Interviewer: The target is Nuclear receptor 2C2-associated protein: MDNHCRVSSVLQRDVKQFGKQFLFDKNEDTCWNSDQGSSQWITIEFPQNVWVSQIHIQFQGGFSSKACILEGCQKDEEFVKIADFYPEDTNAHQRFTFSEQSVHKLKITFTNSTDLFGRIIVYHLDLHGHK

The starting nanobody is: QVQLVESGGGLVQAGGSLRLSCAASGYTVDELSTGWFRQAPGKEREGVAAMLRIYGYTLYADSVKGRFTISRDKGKNTVYLQMDSLKPEDTATYYCAAWPDWISPSQGAQWGQGTQVTVSS

This is the structural model for those sequences.
Amino acid sequence: MDNHCRVSSVLQRDVKQFGKQFLFDKNEDTCWNSDQGSSQWITIEFPQNVWVSQIHIQFQGGFSSKACILEGCQKDEEFVKIADFYPEDTNAHQRFTFSEQSVHKLKITFTNSTDLFGRIIVYHLDLHGHK
Amino acid sequence: QVQLVESGGGLVQAGGSLRLSCAASGYTVDELSTGWFRQAPGKEREGVAAMLRIYGYTLYADSVKGRFTISRDKGKNTVYLQMDSLKPEDTATYYCAAWPDWISPSQGAQWGQGTQVTVSS
């Protein structure tokens, strides 16, 4: 609950049903559902620097991204690229490991949505590493 | 079995209007998401407008927002695309599609055969 999360958009701005809070609530029936658009993203700001090395993410199949960019930065600095990753277009829980990085903020950009309106649907997002 | 039949395409001058119809059978038009997609020669199919089953939310491509309106008539089991202020860029084959909420049109839609819209300058 200490993290500050932002998302690029929410379907029809219906934050009550599809808002960013559903990324982290561990409820299989709730999700972040973006609006239409060519580029969707999530940012997470931590209360202090953390070491991150793995993303755990679950999409709705058909509303995933063929390509994702992970970026990170220190406080008050610009994002720099950490990794690319390439999810499968399924409902499976998927994990992506990358070289450990110390960051104050992370950004995931979904660059190639599998939806024809450019939407992204995520049931679960979790970040692994150490403090 | 879901079937979708498009009609109402044709040749129209720029600035003109057309109304496309998608007659549905095998489901009622509020049981699935239904939408319009288009494909110009040499281009990939793109979303134009959709009416989602979930709460009836509508989606529009940015290029058509304010000019196109999706609607439905449950009594005729038909979904419409009203296209106003048409531009030559809107020239394409227009497809109707239907899909369940949690499946993307690209993965599991039932598609119509398409209707040609040509907008002359």
């Amino acid at each position: 609950m200490d993290n500050h999360c932002r998302v690029s958009s929410v379907l029809q701005r219906d934050v009550k049903q599809f808002g960013k809070q559903f990324l982290f609530d561990k409820n299989e029936d709730t999700c972040w559902n973006s609006d239409q658009g060519s580029s969707q993203w999530i940012t997470i700001e931590f209360p202090q620097n953390v070491w991150v090395s793995q993303i755990h993410i679950q999409f709705q199949g058909g509303f995933s991204s063929k390509a994702c960019i992970l970026e990170g930065c220190q406080k008050d600095e610009e994002f720099v690229k950490i990794a690319d990753f390439y999810p499968e277009d399924t409902n499976a829980h998927q994990r992506f490991t990358f070289s450990e990085q110390s960051v104050h903020k992370l950004k995931i950009t979904f660059t190639n949505s599998t939806d024809l309106f450019g939407r992204i649907i995520v049931y679960h997002l979790d970040l692994h590493g150490h403090k | 079995q879901v079937q979708l039949v498009e009609s109402g395409g044709g040749l129209v001058q720029a600035g003109g209007s057309l109304r496309l119809s998608c007659a549905a059978s095998g489901y009622t038009v509020d049981e699935l998401s239904t939408g319009w997609f288009r494909q110009a020669p040499g281009k990939e199919r793109e979303g134009v407008a959709a009416m989602l089953r979930i709460y009836g939310y509508t989606l529009y491509a940015d290029s058509v927002k304010g000019r196109f309106t999706i609607s439905r008539d449950k009594g005729k089991n038909t979904v419409y695309l009203q296209m106003d202020s048409l531009k030559p860029e809107d020239t394409a084959t227009y497809y109707c599609a239907a899909w369940p909420d949690w499946i993307s049109p690209s993965q599991g839609a039932q598609w119509g055969q398409g209707t040609q819209v040509t907008v002359s300058s």

Designer: Every structure and outcome here is computed, from predictions assessed at the binding interface, and none is measured.

Interviewer: What does Leu52Pro/Leu59Phe do in the binder's CDR2?

Designer: Predicted affinity is lower. In the starting design, our reference, Leu52 rests against target Leu11, and Leu59 against target Gln36, Phe117 and Arg119. The variant has no reliable placement, so its contacts are unknown. Proline may distort the loop, or phenylalanine may fit poorly.

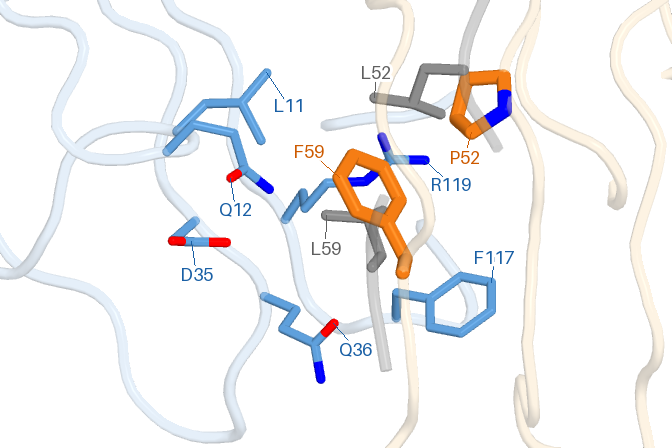
Leu52Pro/Leu59Phe, with old side chains gray, new ones orange, and target residues including Leu11, Gln36 and Phe117 blue. Dashes in these pictures mark polar contacts in a single prediction; the text goes by what most predictions agree on, which may be fewer bonds.

Interviewer: And Ala50Phe/Tyr55Lys, also in CDR2?

Designer: The modelled interface improves, and this becomes the reference. Binder Phe50 meets target Phe117 as alanine did, but offers more nonpolar surface. Binder Tyr55 only grazed target Gln17, whereas Lys55 hydrogen-bonds to it and forms a salt bridge with target Asp14. Either change could account for the gain.

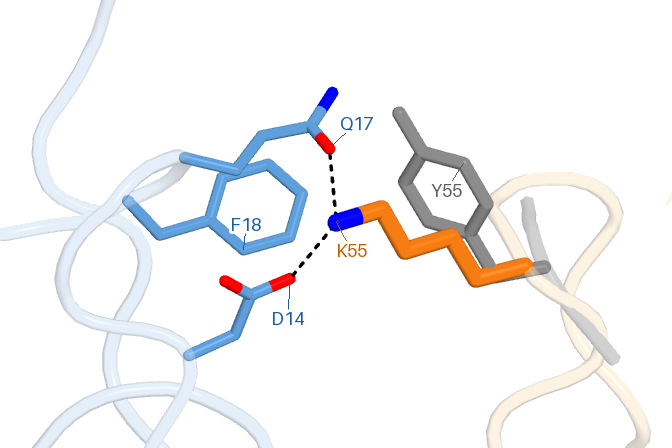
Tyr55Lys beside target Asp14, Gln17 and Phe18.

Interviewer: How does Leu52Thr/Leu59Ala fare?

Designer: It is expected to be a much weaker binder, and cannot be placed with confidence. Smaller side chains probably leave uncovered the surface that the leucines occupy, around target Leu11 and across Gln36, Phe117 and Arg119. Both leucines stay.

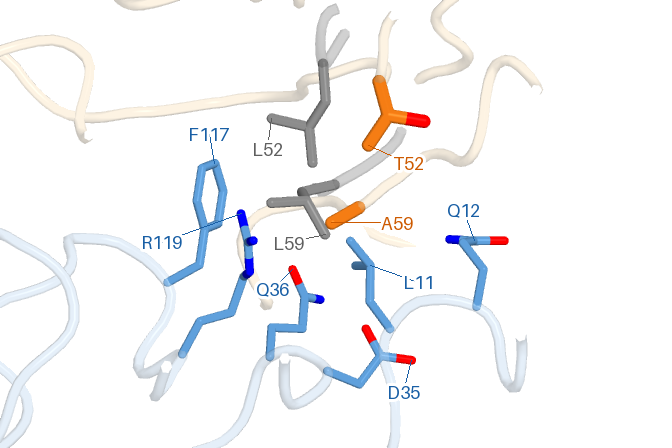
Leu52Thr/Leu59Ala with target Leu11, Gln36, Phe117 and Arg119.

Interviewer: What about Ile54Tyr/Tyr57Met in the same loop?

Designer: Predicted affinity is far lower, so the reference stands. There, binder Ile54 touches the helical target residues Gln17 and Phe18, while Tyr57 lies along target Leu11, Gln12 and Asp14, hydrogen-bonding to the aspartate. No dependable complex emerges for the variant. Methionine cannot donate that bond, and tyrosine at 54 may crowd the helix.

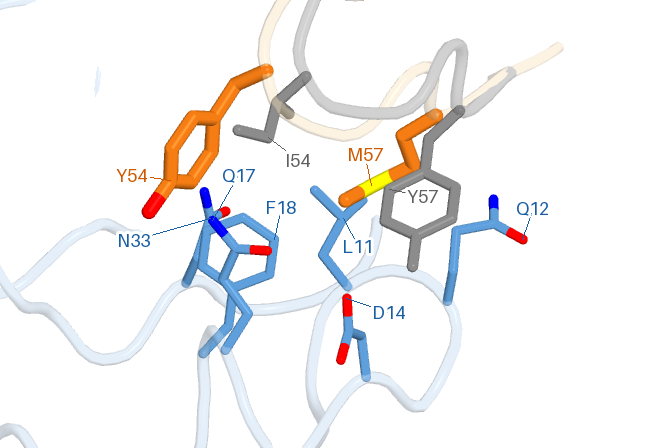
Ile54Tyr/Tyr57Met laid onto the reference pose, near target Leu11, Asp14, Gln17 and Phe18.

Interviewer: What happens with Phe50Asp/Ile54Ser/Leu59Thr?

Designer: The modelled interface deteriorates sharply, leaving the binding arrangement uncertain. In the reference, which we keep, binder Phe50 and Leu59 both meet target Phe117, and Ile54 meets target Phe18. Small polar or charged groups are probably poor partners for those aromatic rings.

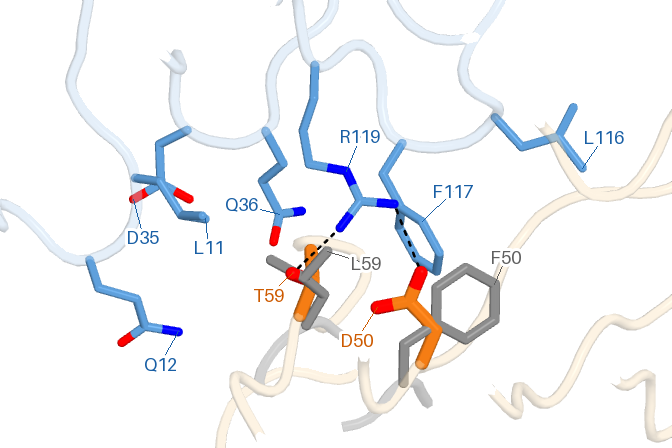
Phe50Asp/Leu59Thr with target Gln36, Leu116, Phe117 and Arg119.

Interviewer: And Arg53Ser/Gln107Arg, spanning CDR2 and CDR3?

Designer: This is expected to be a stronger binder, and both changes carry forward. Binder Gln107 only brushed target Gly61, Gly62 and Asp89. The longer, positive Arg107 makes a salt bridge with Asp89 and a hydrogen bond to its backbone. Position 53 has no consistent target contact before or after, so Arg107 is the likelier cause, though it isn't tested alone.

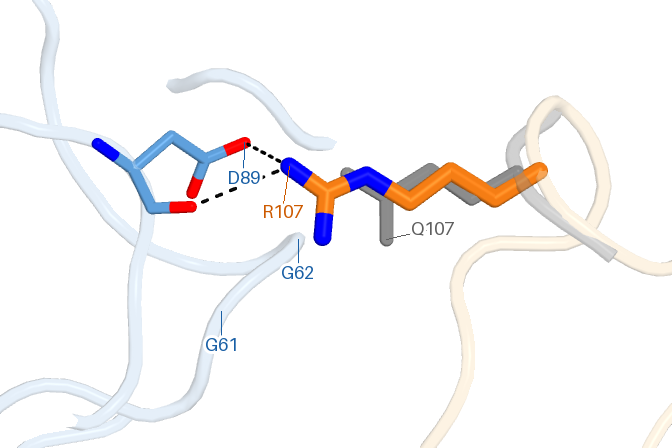
Gln107Arg beside target Gly61, Gly62 and Asp89.

Interviewer: What comes of Ser33Ala/Ser106Gly/Ala109Gly, in CDR1 and CDR3?

Designer: Predicted affinity is higher, making this the reference. The contacts don't explain why. None of these positions steadily touches the target in either form. Binder Trp102 even loses its packing against target Cys31 and Ile121, and Arg107 its hydrogen bond to the target's Asp89 backbone.

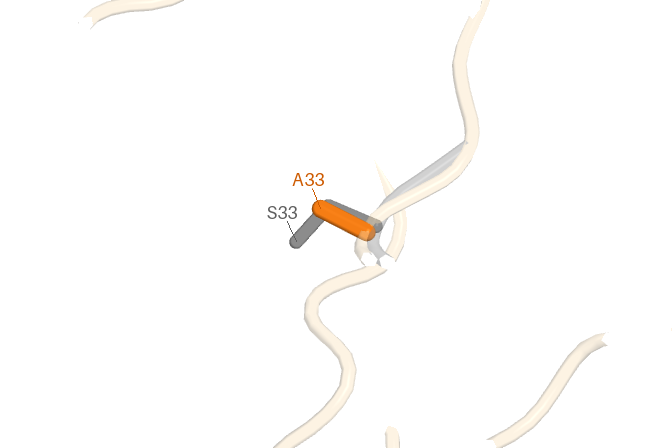
Ser33Ala, with no target residue close enough to draw.

Interviewer: How about Tyr57Ile/Ser104Asn?

Designer: It is expected to be a far weaker binder, with no trustworthy pose, and is set aside. Isoleucine lacks the ring and hydroxyl that binder Tyr57 presents to target Leu11, Gln12 and Asp14. In CDR3, Ser104 sits against target Gly62. Contact with glycine means a close approach to the backbone, which may leave little room for asparagine.

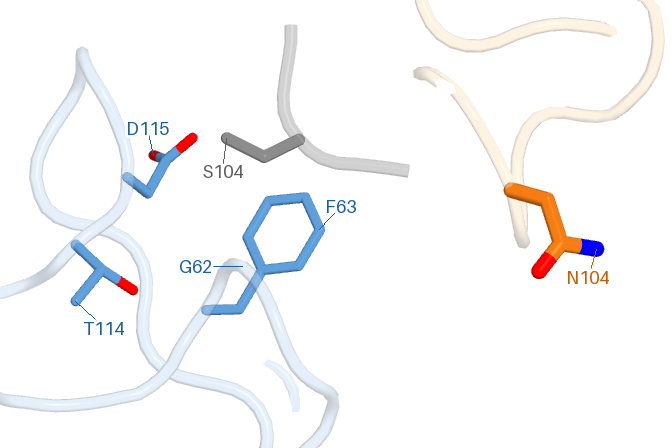
Ser104Asn laid onto the reference pose, near target Gly62, Phe63, Thr114 and Asp115.

Interviewer: What does Phe50Trp/Ser104Leu give?

Designer: Much lower predicted affinity, so neither change stays. Both enlarge a binder residue already in contact, Phe50 with target Phe117 and Ser104 with target Gly62. Crowding is plausible, but the variant's placement is too uncertain to show it.

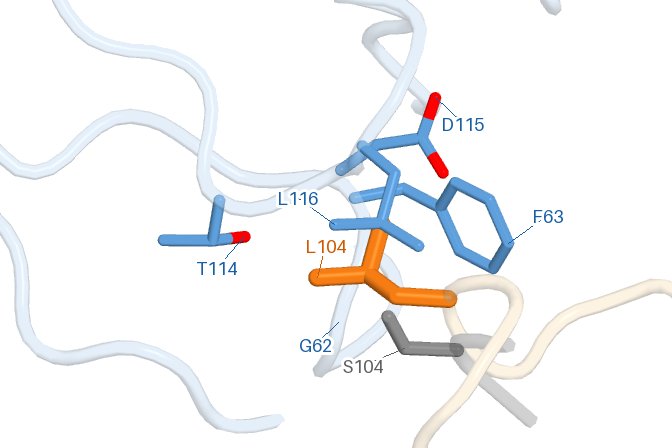
Ser104Leu overlaid on the reference pose, with target Gly62, Phe63 and Leu116.

Interviewer: And Phe50Tyr/Leu59Phe?

Designer: The modelled interface deteriorates greatly, and the reference holds. Binder Tyr50 still meets target Phe117 and adds a hydrogen bond to target Arg119. Phe59 keeps the leucine's partners and also reaches target Leu11, while binder Ser104 picks up target Phe63. However, binder Phe37, Leu52 and Ala61 lose their packing against target Leu116, Leu11 and Phe117, respectively. The larger side chains may shift the binder, gaining local contacts at the expense of the wider fit.

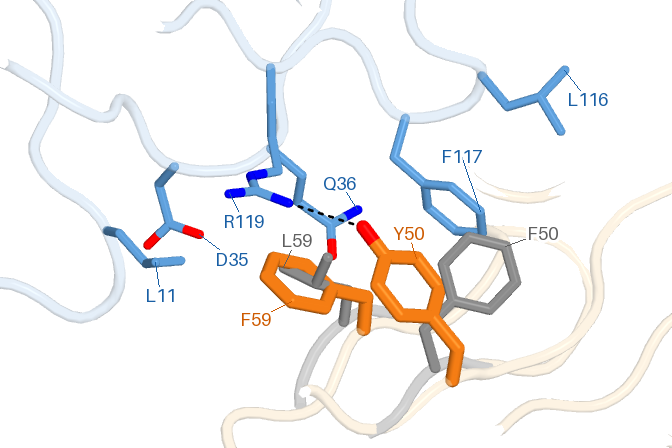
Phe50Tyr/Leu59Phe among target Leu11, Gln36, Leu116, Phe117 and Arg119.

Interviewer: Where does Tyr57Glu/Ser104Lys land?

Designer: Predicted affinity is far lower, and the reference is unchanged. Without a credible complex, I can only infer causes. Glutamate would put a negative charge beside target Asp14, where tyrosine made a hydrogen bond, and lysine may be too long for serine's place against target Gly62.

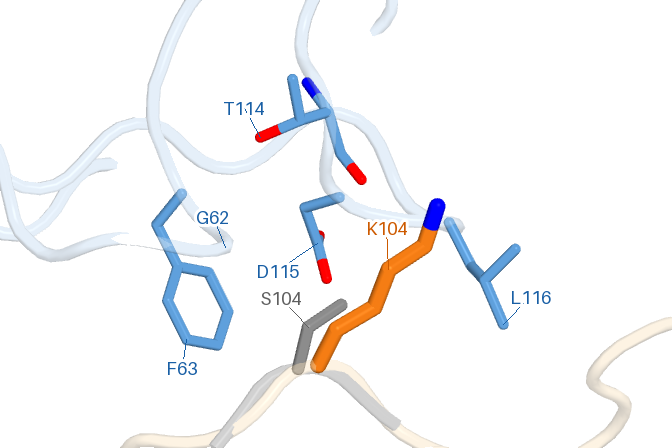
Ser104Lys laid onto the reference pose, near target Gly62, Phe63 and Asp115.

Interviewer: What about Tyr57Thr/Leu59Thr/Ser104Lys?

Designer: That is expected to be a much weaker binder, with no settled position on the target, so it is dropped. The threonines probably cannot match the reach of Tyr57 toward target Asp14 or Leu59 toward target Phe117, and lysine again brings bulk near target Gly62.

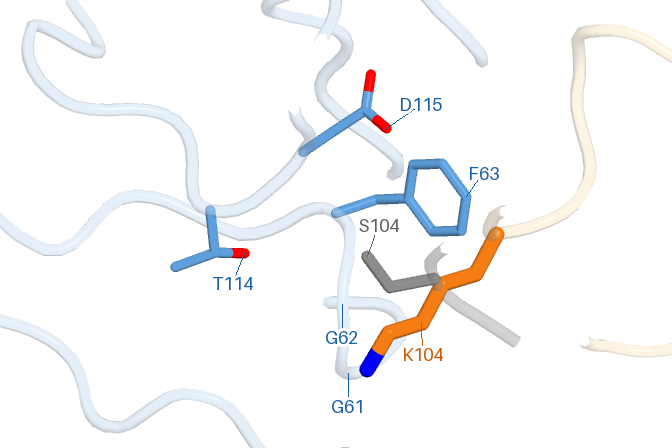
Ser104Lys with target Gly61, Gly62, Phe63 and Asp115.

Interviewer: How does Phe50Leu/Tyr57Phe/Ser104Leu compare?

Designer: The modelled interface deteriorates severely, and its new contacts cannot be read reliably. Phe57 keeps the ring but lacks the hydroxyl that bonds to target Asp14. That doesn't prove the hydroxyl essential, because leucines also replace the ring facing target Phe117 and the serine facing target Gly62. We keep the reference.

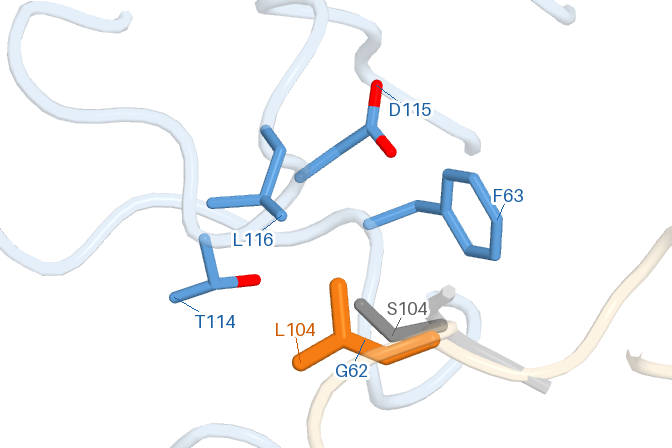
Ser104Leu beside target Gly62, Phe63, Asp115 and Leu116.

Interviewer: And Leu52Asn/Ile103Thr/Ser104Asn?

Designer: Predicted affinity is much lower, the pose is unresolved, and nothing carries forward. Polar asparagine probably suits target Leu11 less well than Leu52 does, and may be oversized against target Gly62. Binder Ile103 only skims target Phe63, so its part is unclear.

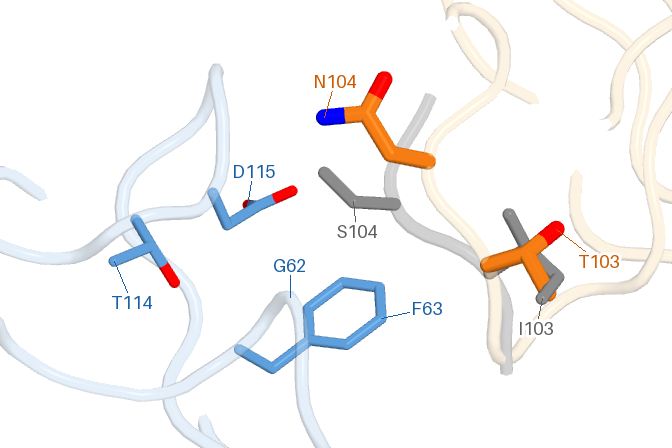
Ile103Thr/Ser104Asn overlaid on the reference pose, near target Gly62, Phe63 and Thr114.

Interviewer: What happens with Phe50Met/Leu59Thr?

Designer: It is expected to be a far weaker binder, and no convincing complex forms in the prediction. Both original residues lean on target Phe117. Flexible methionine and short, polar threonine may enclose that ring less well.

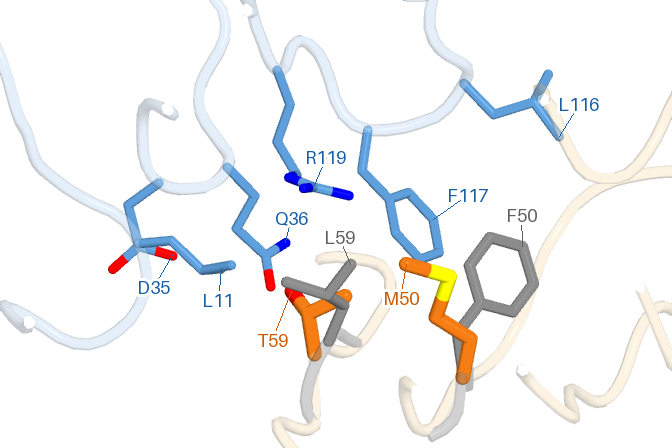
Phe50Met/Leu59Thr laid onto the reference pose, with target Gln36, Phe117 and Arg119.

Interviewer: Which design is best overall?

Designer: The one carrying Ser33Ala/Ala50Phe/Arg53Ser/Tyr55Lys/Ser106Gly/Gln107Arg/Ala109Gly. Its predicted affinity is far higher than the starting nanobody's, and its interface is modelled with confidence. Its sequence is: QVQLVESGGGLVQAGGSLRLSCAASGYTVDELATGWFRQAPGKEREGVAFMLSIKGYTLYADSVKGRFTISRDKGKNTVYLQMDSLKPEDTATYYCAAWPDWISPGRGGQWGQGTQVTVSS

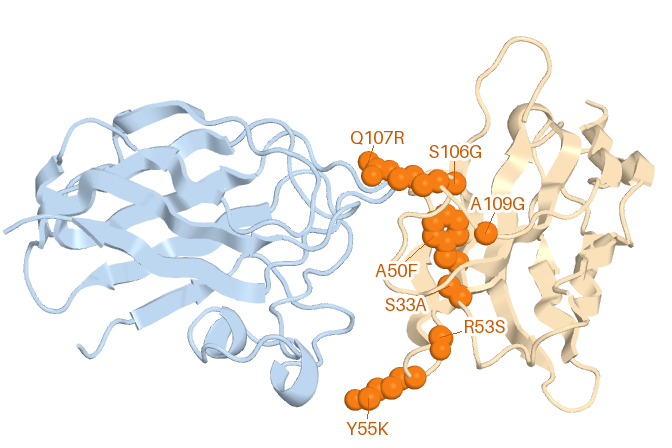
The whole final complex, with the target pale blue, the binder pale orange, and side chains that differ from the start as orange spheres.

Interviewer: So what does this target want from a binder?

Designer: The predictions favor a closely fitted hydrophobic patch centered on CDR2: Phe50 and Leu59 against target Phe117, Leu52 against target Leu11, and Ile54 against target Phe18. Framework Phe37 and Ala61 extend it over target Leu116 and Phe117, while binder Thr58 and Tyr60 make backbone hydrogen bonds with target Gln12 and Gln36.

They also favor partners for the target's acidic residues, with binder Lys55 and Tyr57 at Asp14 and binder Arg107 at Asp89. Small Ser104 suits the approach to target Gly62, and the small residues at binder positions 33, 106 and 109 are favored as a group, for unclear reasons.

They argue against shrinking the hydrophobic patch or making it polar, replacing Tyr57, putting phenylalanine at 59, or enlarging Ser104. Because every variant combines changes, each of these single-position preferences remains an inference.